# Antibody Fv design against a Bacillus HTH arsR-type protein

A lone phenylalanine stands out among the mostly polar residues at this site on the HTH arsR-type domain-containing protein from Bacillus. Every structure and effect described here was predicted, and none rests on a binding measurement.

Target: MTNTFYTETNELERAAEILRVLAHPARLQIVHLLIKKKSLHVFELQKSLSMLQVTVSQHLNKMRSHRVVSYERKGTEIHYRVDDEQVKKTVKVLIG

Starting Fv: VH: QITLKESGPTLVKPTQTLTLTCTFSGFSLSTYDVVLSWIRQPPGKALEWLASINSEDEKFYNPSLKSRLTVTKDTSKNQVVLTMTNMDPVDTATYYCARIYNKETDYWGQGTLVTVSS VL: DIQMTQSPSSLSTSVGDRVTITCRASQDIGNFLAWYQQKPGKAPKLLIYDATKLQSGVASRFSGSGSGTDFTFTISSLQPEDVATYFCQQLFQDVFTFGQGTKLEIK

Computed backbone of the complex, before any changes:
């Protein structure tokens, strides 16, 4: 079945992509915190994780470009969250 | 044994473009969480941050000057380059490159005085 | 931009005295504050990071306190070699602004 085979290949590629992006202590910390708090602004992440704004932004941009995190604009603020269920499950298995 | 050194012209005429190079050793800008910054200090005045570049090639500029500033890096040469256009006598200052690592500006170059006069 | 207001702008005191310098941030910066010592003709030297933590190799007479918007730098007993200008810096926002400096002299 072309669609079934194609879907399985895409699922493996997506899983590998998620694992490559999560393979960093700071990105795991950010994702873990976002899962716990549901949604956070960059400044809240920065204070909670004790990271420079550029460092948090660098990781968020990388994770967003790979759809590990998503964001929404609330007025003048951008709030980040994790919507991908594979990401949530993976992080829960690795760090609870 | 981490060192940074600024190089470039020490005298620039008004309206000219200044190009400064920071050459560093003892660390790599490809290392996660390393940020290289340009900071200037007019004689007898406060330090002013100009620009930063990180390992992911993200660039940040002082908003009051960002139309005049460009920062680039060459990881293979361990260099970061600052370009500042339309120089004016008020831009006379000592220009530093500095490393930010783990929320610390822990290493500074010796600085280079750039004088802008006709 | 986060503005850093440092006081006093200059201070003259005696060897052995306690020195106190303050910085106030225009908004809450948590503990994202550093203190530097700068001697004439030299680059700044980091003394205190994260508002309160002493940099390796820095004398224990130097200390920092505070969080949020109000920060204090202290030299517990002034030594002759401490004659310098002292600066605070916020590292909370990308525009890493500095205080205007405090020139410390021995009378």
């Amino acid at each position: 079945m072309t669609n079934t085979f194609y879907t399985e290949t895409n699922e493996l590629e997506r899983a590998a992509e998620i694992l490559r992006v999560l393979a960093h202590p700071a990105r795991l910390q950010i994702v873990h915190l976002l899962i716990k708090k549901k949604s956070l602004h960059v400044f809240e992440l920065q204070k909670s994780l004790s990271m420079l704004q550029v460092t948090v932004s660098q990781h968020l941009n990388k994770m967003r470009s790979h759809r590990v995190v998503s964001y929404e604009r609330k007025g003048t603020e951008i709030h980040y969250r994790v919507d991908d269920e594979q990401v949530k499950k993976t992080v829960k298995v690795l760090i609870g | 044994q981490i060192t940074l050194k600024e190089s470039g012209p020490t005298l620039v005429k008004p309206t000219q473009t200044l190009t400064l190079t920071c050459t560093f050793s003892g660390f790599s800008l490809s290392t996660y969480d390393v940020v290289l910054s340009w900071i200037r200090q007019p004689p007898g005045k406060a330090l002013e941050w100009l620009a930063s570049i990180n390992s992911e090639d993200e660039k940040f500029y002082n908003p009051s000057l960002k139309s005049r500033l460009t920062v680039t890096k060459d990881t293979s040469k361990n260099q970061v380059v600052l370009t500042m256009t339309n120089m004016d006598p008020v831009d006379t200052a000592t220009y530093y490159c500095a490393r930010i690592y783990n929320k610390e500006t822990d290493y500074w170059g010796q600085g280079t005085l750039v004088t802008v006069s006709s | 931009d986060i503005q850093m207001t440092q006081s006093p702008s200059s201070l003259s005191t005696s060897v052995g005295d306690r020195v106190t310098i303050t910085c106030r941030a225009s908004q809450d910066i948590g503990n994202f504050l550093a203190w530097y010592q700068q001697k004439p003709g030299k680059a700044p030297k980091l003394l205190i990071y994260d508002a309160t933590k002493l940099q390796s190799g820095v004398a224990s007479r130097f200390s920092g306190s505070g969080s949020g918007t109000d920060f204090t730098f202290t030299i517990s007993s002034l030594q002759p070699e401490d004659v310098a200008t002292y600066f605070c810096q916020q590292l909370f926002q990308d525009v890493f602004t500095f205080g205007q400096g405090t020139k410390l002299e021995i009378k």

Numbering is sequential along each chain. Antibody residues are marked heavy or light, and unmarked residues belong to the target. Initially, the light chain covered F43, Q46 and K47, while the heavy chain reached H24, Q58 and H59. Both met the stretch from S50 to V54.

Candidate 1 made heavy Y32->D + heavy E58->M + heavy N102->K + heavy K103->R. The tyrosine had touched H24 and H59, the glutamate Q58 and N61, and the lysine the S50–L52 loop; the asparagine had no steady partner. The set was predicted to boost binding and became the working design. Heavy D32 hydrogen-bonded to H24 and Q58, heavy M58 lay against V54 and Q58, heavy K102 grazed L52, and heavy R103 bonded to the S50 backbone. New polar bonds and nonpolar cover for V54 may both have helped.

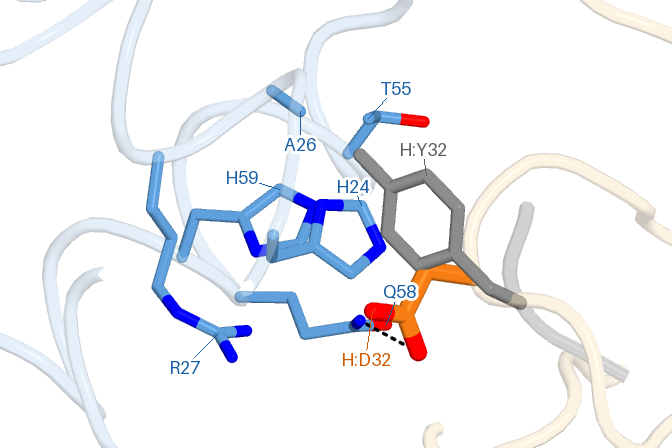
Heavy Y32->D near H24, Q58 and H59, with the old side chain gray, the new one orange and target residues blue. Throughout, dashed lines are the polar contacts of just the one model drawn; the text goes by what most predictions agree on, which may be fewer bonds.

Candidate 2 combined heavy F60->Y + heavy K102->R + heavy R103->I + light L91->H. Heavy F60 had rested on V54, heavy R103 on the S50–L52 loop, and the other two beside L52. Predicted binding diminished sharply. No reliable pose emerged; losing the arginine's backbone bond or placing polar histidine against L52 could have contributed.

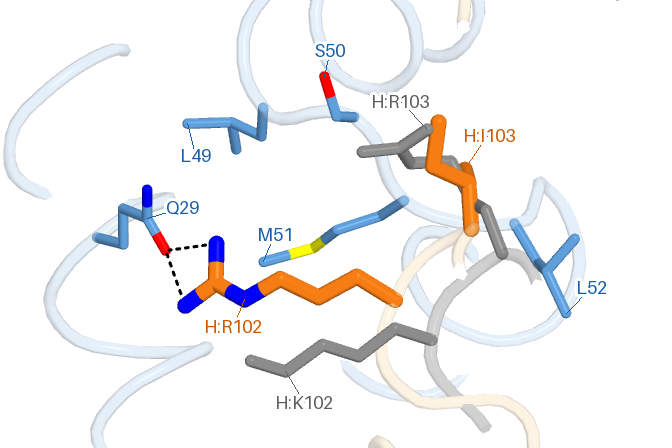
Heavy R103->I + heavy K102->R beside S50, M51 and L52.

Candidate 3 carried heavy N54->I + light G30->L + light F92->I + light D94->L. These had respectively bonded to Q58, brushed K47, covered F43, Q46 and K47, and held Q53 and V54. The substitutions were predicted to diminish binding greatly. Heavy I54 and light L30 found packing partners, but light I92 packed only against F43. Hydrogen bonds to Q58 and the V54 backbone vanished, as did the salt bridge from light D28 to K47. Nonpolar contact apparently could not replace them.

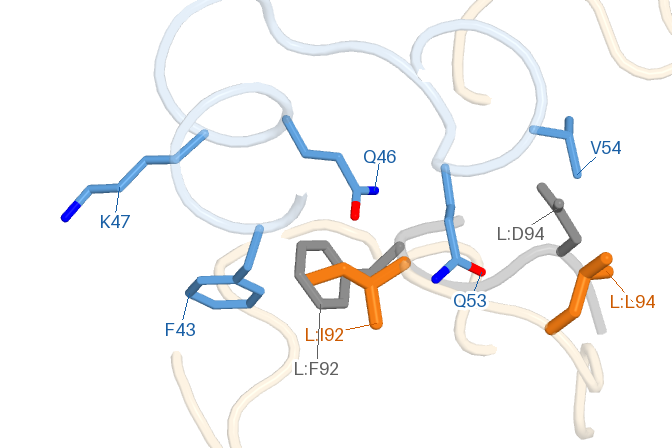
Light F92->I + light D94->L with F43, Q46, K47, Q53 and V54.

Candidate 4 introduced heavy E56->K + heavy F60->V + light L91->D + light D94->G, replacing contacts with Q58, V54, L52 and the Q53–V54 pair, respectively. Modelled binding was much diminished, and the complex could not be placed with confidence. A carboxylate beside hydrophobic L52 was one plausible cost.

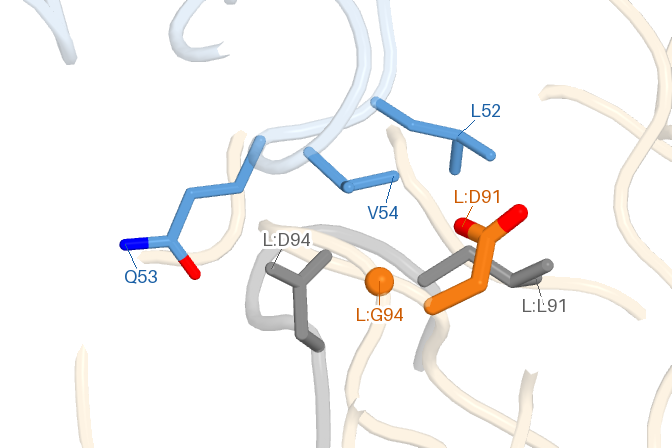
Light D94->G + light L91->D near L52, Q53 and V54, overlaid on the earlier design's pose.

Candidate 5 paired heavy D32->A + heavy E56->D. The aspartate had bonded to H24 and Q58, and the glutamate had leaned on Q58. Predicted binding was essentially unchanged, so the working design stayed. Alanine only skimmed Q58 and H59, while heavy D56 and heavy S55 gained hydrogen bonds to Q58, perhaps offsetting the loss.

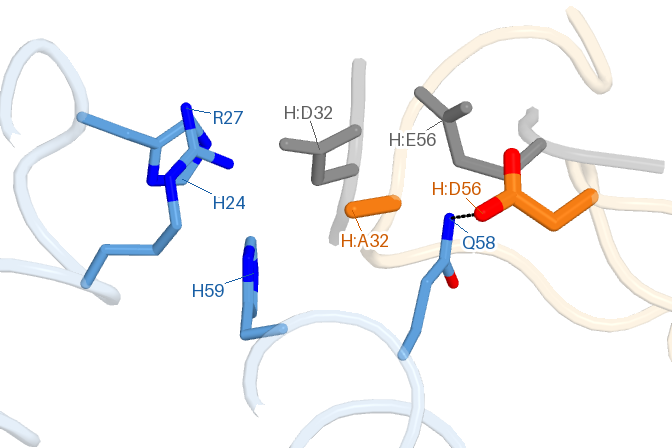
Heavy D32->A + heavy E56->D around H24, Q58 and H59.

Candidate 6 made heavy F60->V + heavy I100->N + heavy K102->N + light L91->M. The phenylalanine had met V54 and the leucine L52, which the other two only grazed. This was predicted to diminish binding. All four kept their partners, although light D94 stopped packing against V54. The contacts offered no clear explanation.

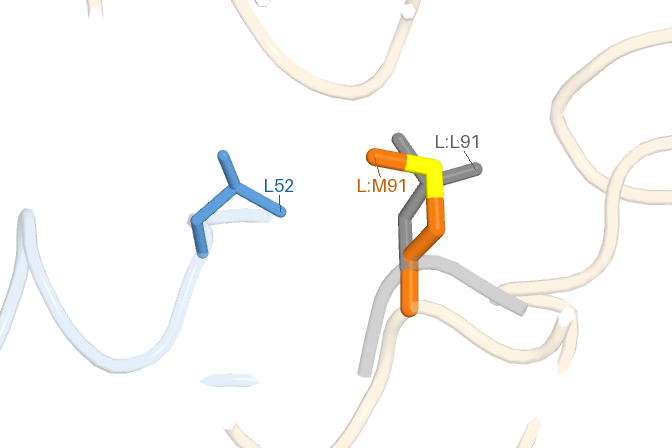
Light L91->M next to L52.

Candidate 7 tested light D28->G + light F92->N, changing the salt-bridge partner of K47 and the ring spanning F43, Q46 and K47. Binding was predicted to diminish steeply. No dependable pose was found, but removing both charge pairing and aromatic cover probably left this helix poorly held.

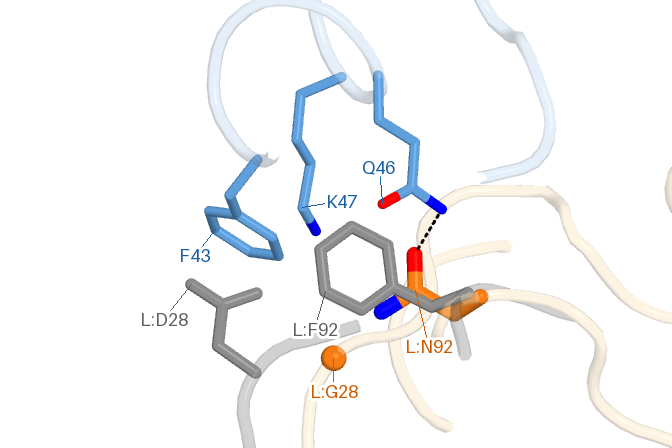
Light F92->N + light D28->G facing F43, Q46 and K47.

Candidate 8 brought together heavy I100->F + light G30->A + light F32->L + light Q93->I. Light F32 had covered Q46, K47, S50 and M51; the others had marginal contacts with L52, K47, F43 or Q53. Computed binding diminished greatly, leaving the pose uncertain. Loss of the broad light F32 ring was a plausible cause, though not isolated.

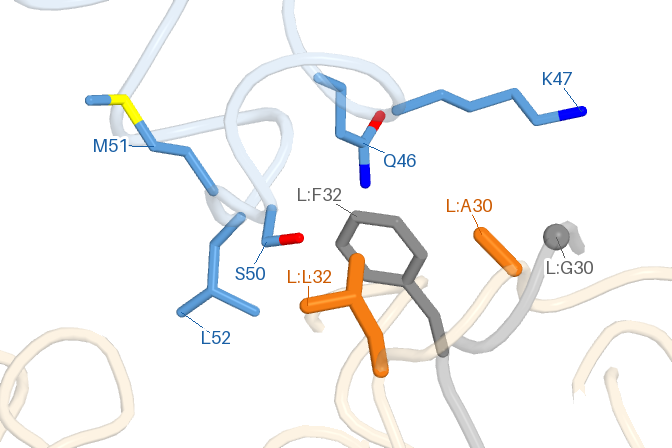
Light F32->L + light G30->A near Q46, K47, S50 and M51.

Candidate 9 made heavy E104->A + light Q93->T. The glutamate had lacked a steady contact, and the glutamine had brushed F43 and Q53. The pair was predicted to boost binding and was carried forward. Heavy A104 likewise had no partner, and light T93 grazed Q53. Heavy D32 lost H24 and heavy R103 lost its L52 packing, so the contacts did not explain the gain.

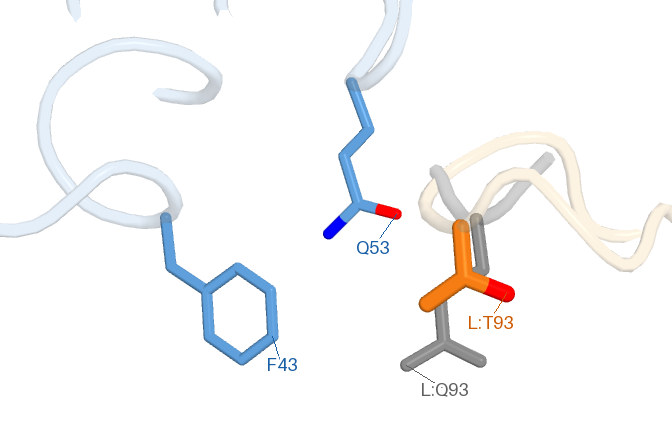
Light Q93->T beside F43 and Q53.

Candidate 10 applied light D28->E + light G30->Y around K47, which the aspartate had paired with and the glycine had just reached. Predicted binding was strongly diminished. The tyrosine lay against K47, but the glutamate made no salt bridge and light F92 lost its K47 contact. The longer acid may have fitted poorly, or the new ring may have displaced the lysine's partners.

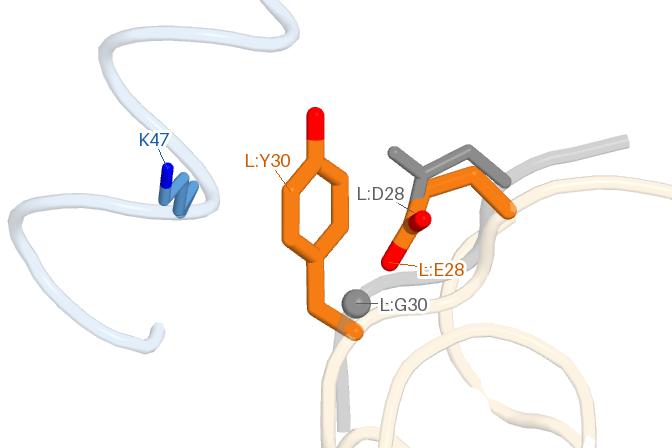
Light G30->Y + light D28->E around K47.

Candidate 11 combined heavy D33->T + heavy E56->V + heavy R103->S + light T93->I. In order, these had grazed T55, rested on Q58, bonded to the S50 backbone and grazed Q53. They were predicted to diminish binding severely. No trustworthy pose resulted; serine may have been too short to replace the arginine's bond.

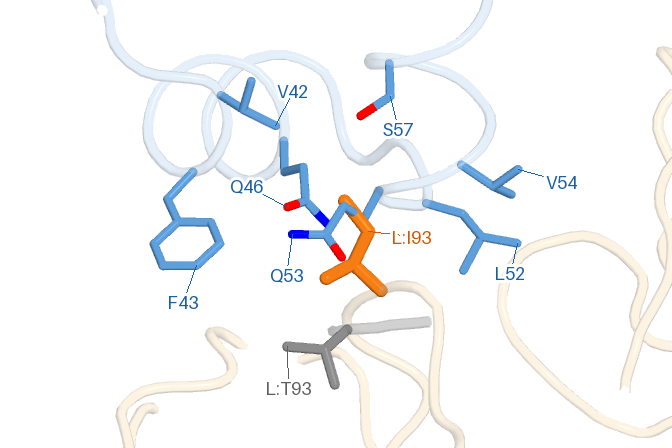
Light T93->I near F43, Q53 and V54, superimposed on the earlier design's pose.

Candidate 12 carried heavy D33->K + light F32->W + light F92->P + light F96->M. Light F32 had covered Q46, S50 and M51, and light F92 had covered F43, Q46 and K47; the others skimmed T55 and L52. Modelled binding diminished sharply, without a reliable pose. Proline removed an aromatic face and may also have distorted the loop that bonded to Q46.

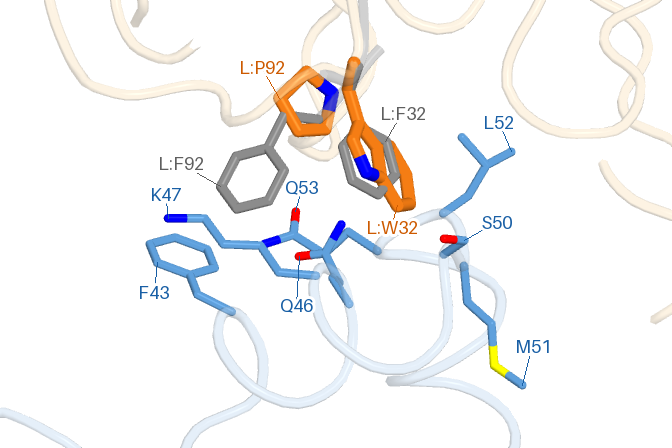
Light F32->W + light F92->P near F43, Q46, K47 and M51, placed on the earlier design's pose.

Candidate 13 made heavy N54->M + light F32->W + light F92->V + light F96->M, altering the same three rings and a hydrogen bond to Q58. Binding was predicted to diminish greatly, and the pose was unresolved. Proline was therefore not required for such a loss, which suggested that the original rings mattered, although the Q58 bond could have too.

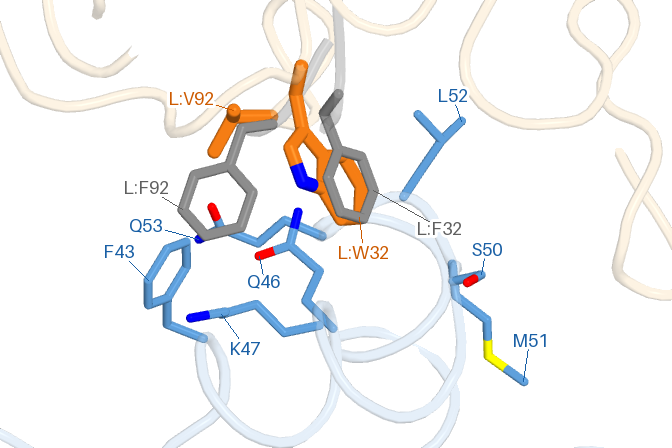
Light F32->W + light F92->V with F43, Q46, K47 and M51.

Candidate 14 introduced heavy N54->Y + heavy F60->V + light L91->Y + light F92->W. The old residues had respectively bonded to Q58, met V54, brushed L52 and spanned F43, Q46 and K47. Predicted binding was much diminished. Tryptophan kept the phenylalanine's contacts and the tyrosines reached V54 and L52, but the asparagine's Q58 bond and the K47 salt bridge disappeared. The larger rings may have shifted the interface.

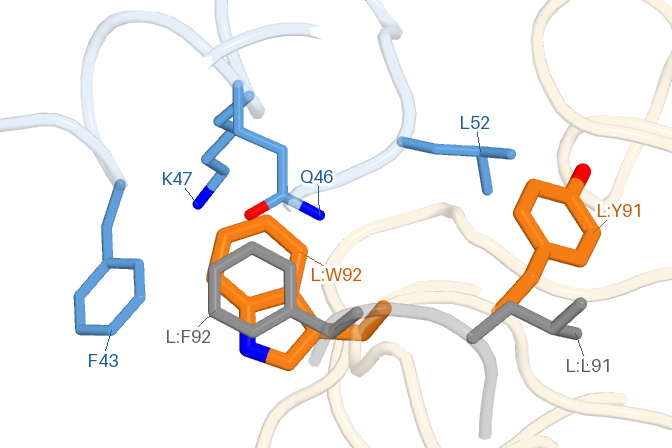
Light F92->W + light L91->Y beside F43, Q46, K47 and L52.

Candidate 15 tested heavy E56->D + heavy F60->V + heavy I100->N + heavy K102->N. The first two had rested on Q58 and V54, and the others had grazed L52. The set was predicted to diminish binding steeply. Heavy D56 bonded to Q58, while heavy V60 and heavy N102 had no steady partners. Suspicion fell on the three substitutions shared with candidate 6, without singling one out.

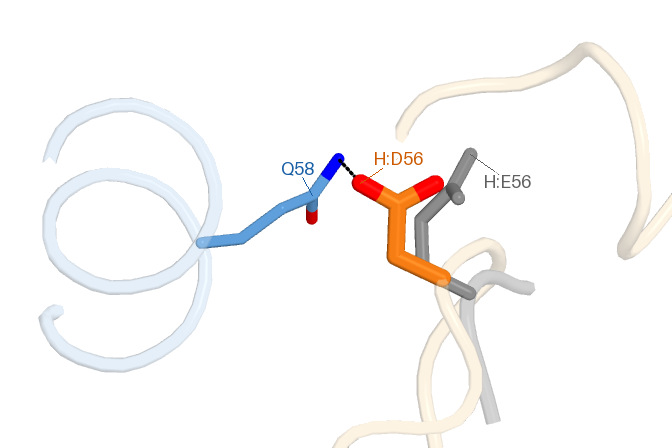
Heavy E56->D next to Q58.

Candidate 16 combined heavy T31->N + heavy D33->E + heavy L36->V + heavy F60->E. Only the phenylalanine, against V54, and the aspartate, faintly at T55, had touched the target. Predicted binding was boosted, making this the working design. None of the new residues made steady contact, but heavy D32 regained its H24 bond and light F32 reached K47. Any benefit was probably indirect, and the heavy F60 ring appeared dispensable here.

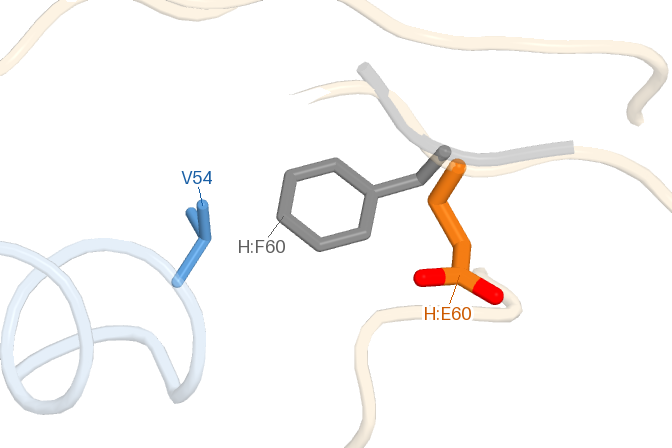
Heavy F60->E near V54.

Candidate 17 made heavy V36->L + heavy M58->E + heavy R103->M + light T52->D. The methionine had covered V54, S57 and Q58, and the arginine had bonded to the S50 backbone; the others lacked partners. These were predicted to diminish binding greatly. Heavy E58 retained only Q58, heavy M103 lay along S50–L52 without the hydrogen bond, and light D94 lost its backbone bond to Q53. Extra loop packing seemingly could not cover those losses.

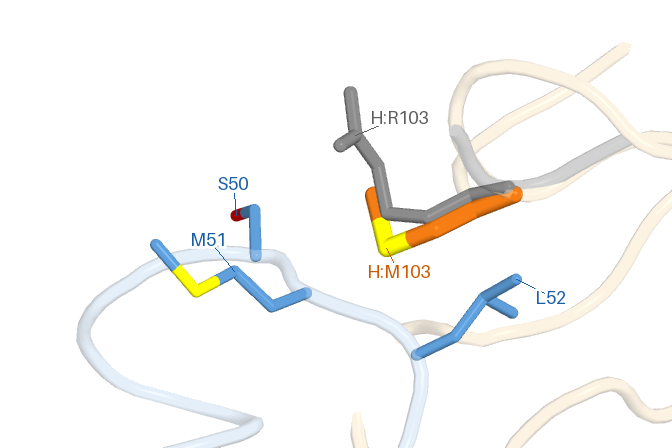
Heavy R103->M alongside S50, M51 and L52.

Candidate 18 carried heavy V35->W + heavy N54->Q + light F32->Q + light F92->Y. The valine had skimmed L52 and V54, the asparagine had bonded to Q58, and the rings had together covered F43, Q46, K47, S50 and M51. Computed binding diminished severely, with no dependable pose. Crowding by tryptophan or more polar side chains at the ring positions could have been responsible.

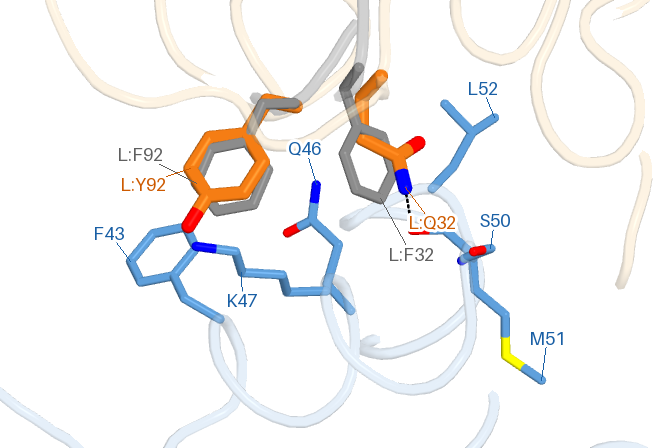
Light F32->Q + light F92->Y facing F43, Q46, K47, S50 and M51.

The best design was candidate 16, which also carried the substitutions of candidates 1 and 9. Together they were predicted to boost binding greatly over the start.

Final Fv: VH: QITLKESGPTLVKPTQTLTLTCTFSGFSLSNDEVVVSWIRQPPGKALEWLASINSEDMKEYNPSLKSRLTVTKDTSKNQVVLTMTNMDPVDTATYYCARIYKRATDYWGQGTLVTVSS VL: DIQMTQSPSSLSTSVGDRVTITCRASQDIGNFLAWYQQKPGKAPKLLIYDATKLQSGVASRFSGSGSGTDFTFTISSLQPEDVATYFCQQLFTDVFTFGQGTKLEIK

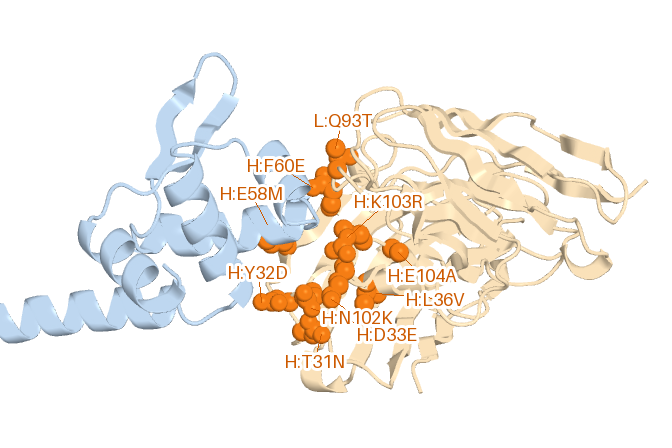
The whole final complex, with the target pale blue, the binder pale orange and side chains that differ from the start as orange spheres.

The predictions favored phenylalanines at light 32 and light 92 over the surface from F43 to M51, flanked by short acids: light D28 for K47 and light D94 for Q53 and the V54 backbone. They also favored small hydrogen-bonding residues at heavy 32 and heavy 54 for H24 and Q58, an acid at heavy 56 beside Q58, methionine at heavy 58 across V54, and arginine at heavy 103 for the S50 backbone. Heavy 32 tolerated alanine when neighbors gained bonds to Q58.

The predictions disfavored replacing either of those light-chain rings, even with another aromatic, disturbing the K47 salt bridge, or trading the hydrogen bonds of heavy N54, heavy R103 and light D94 for nonpolar bulk. Every candidate changed several residues, so these preferences were inferred from combinations.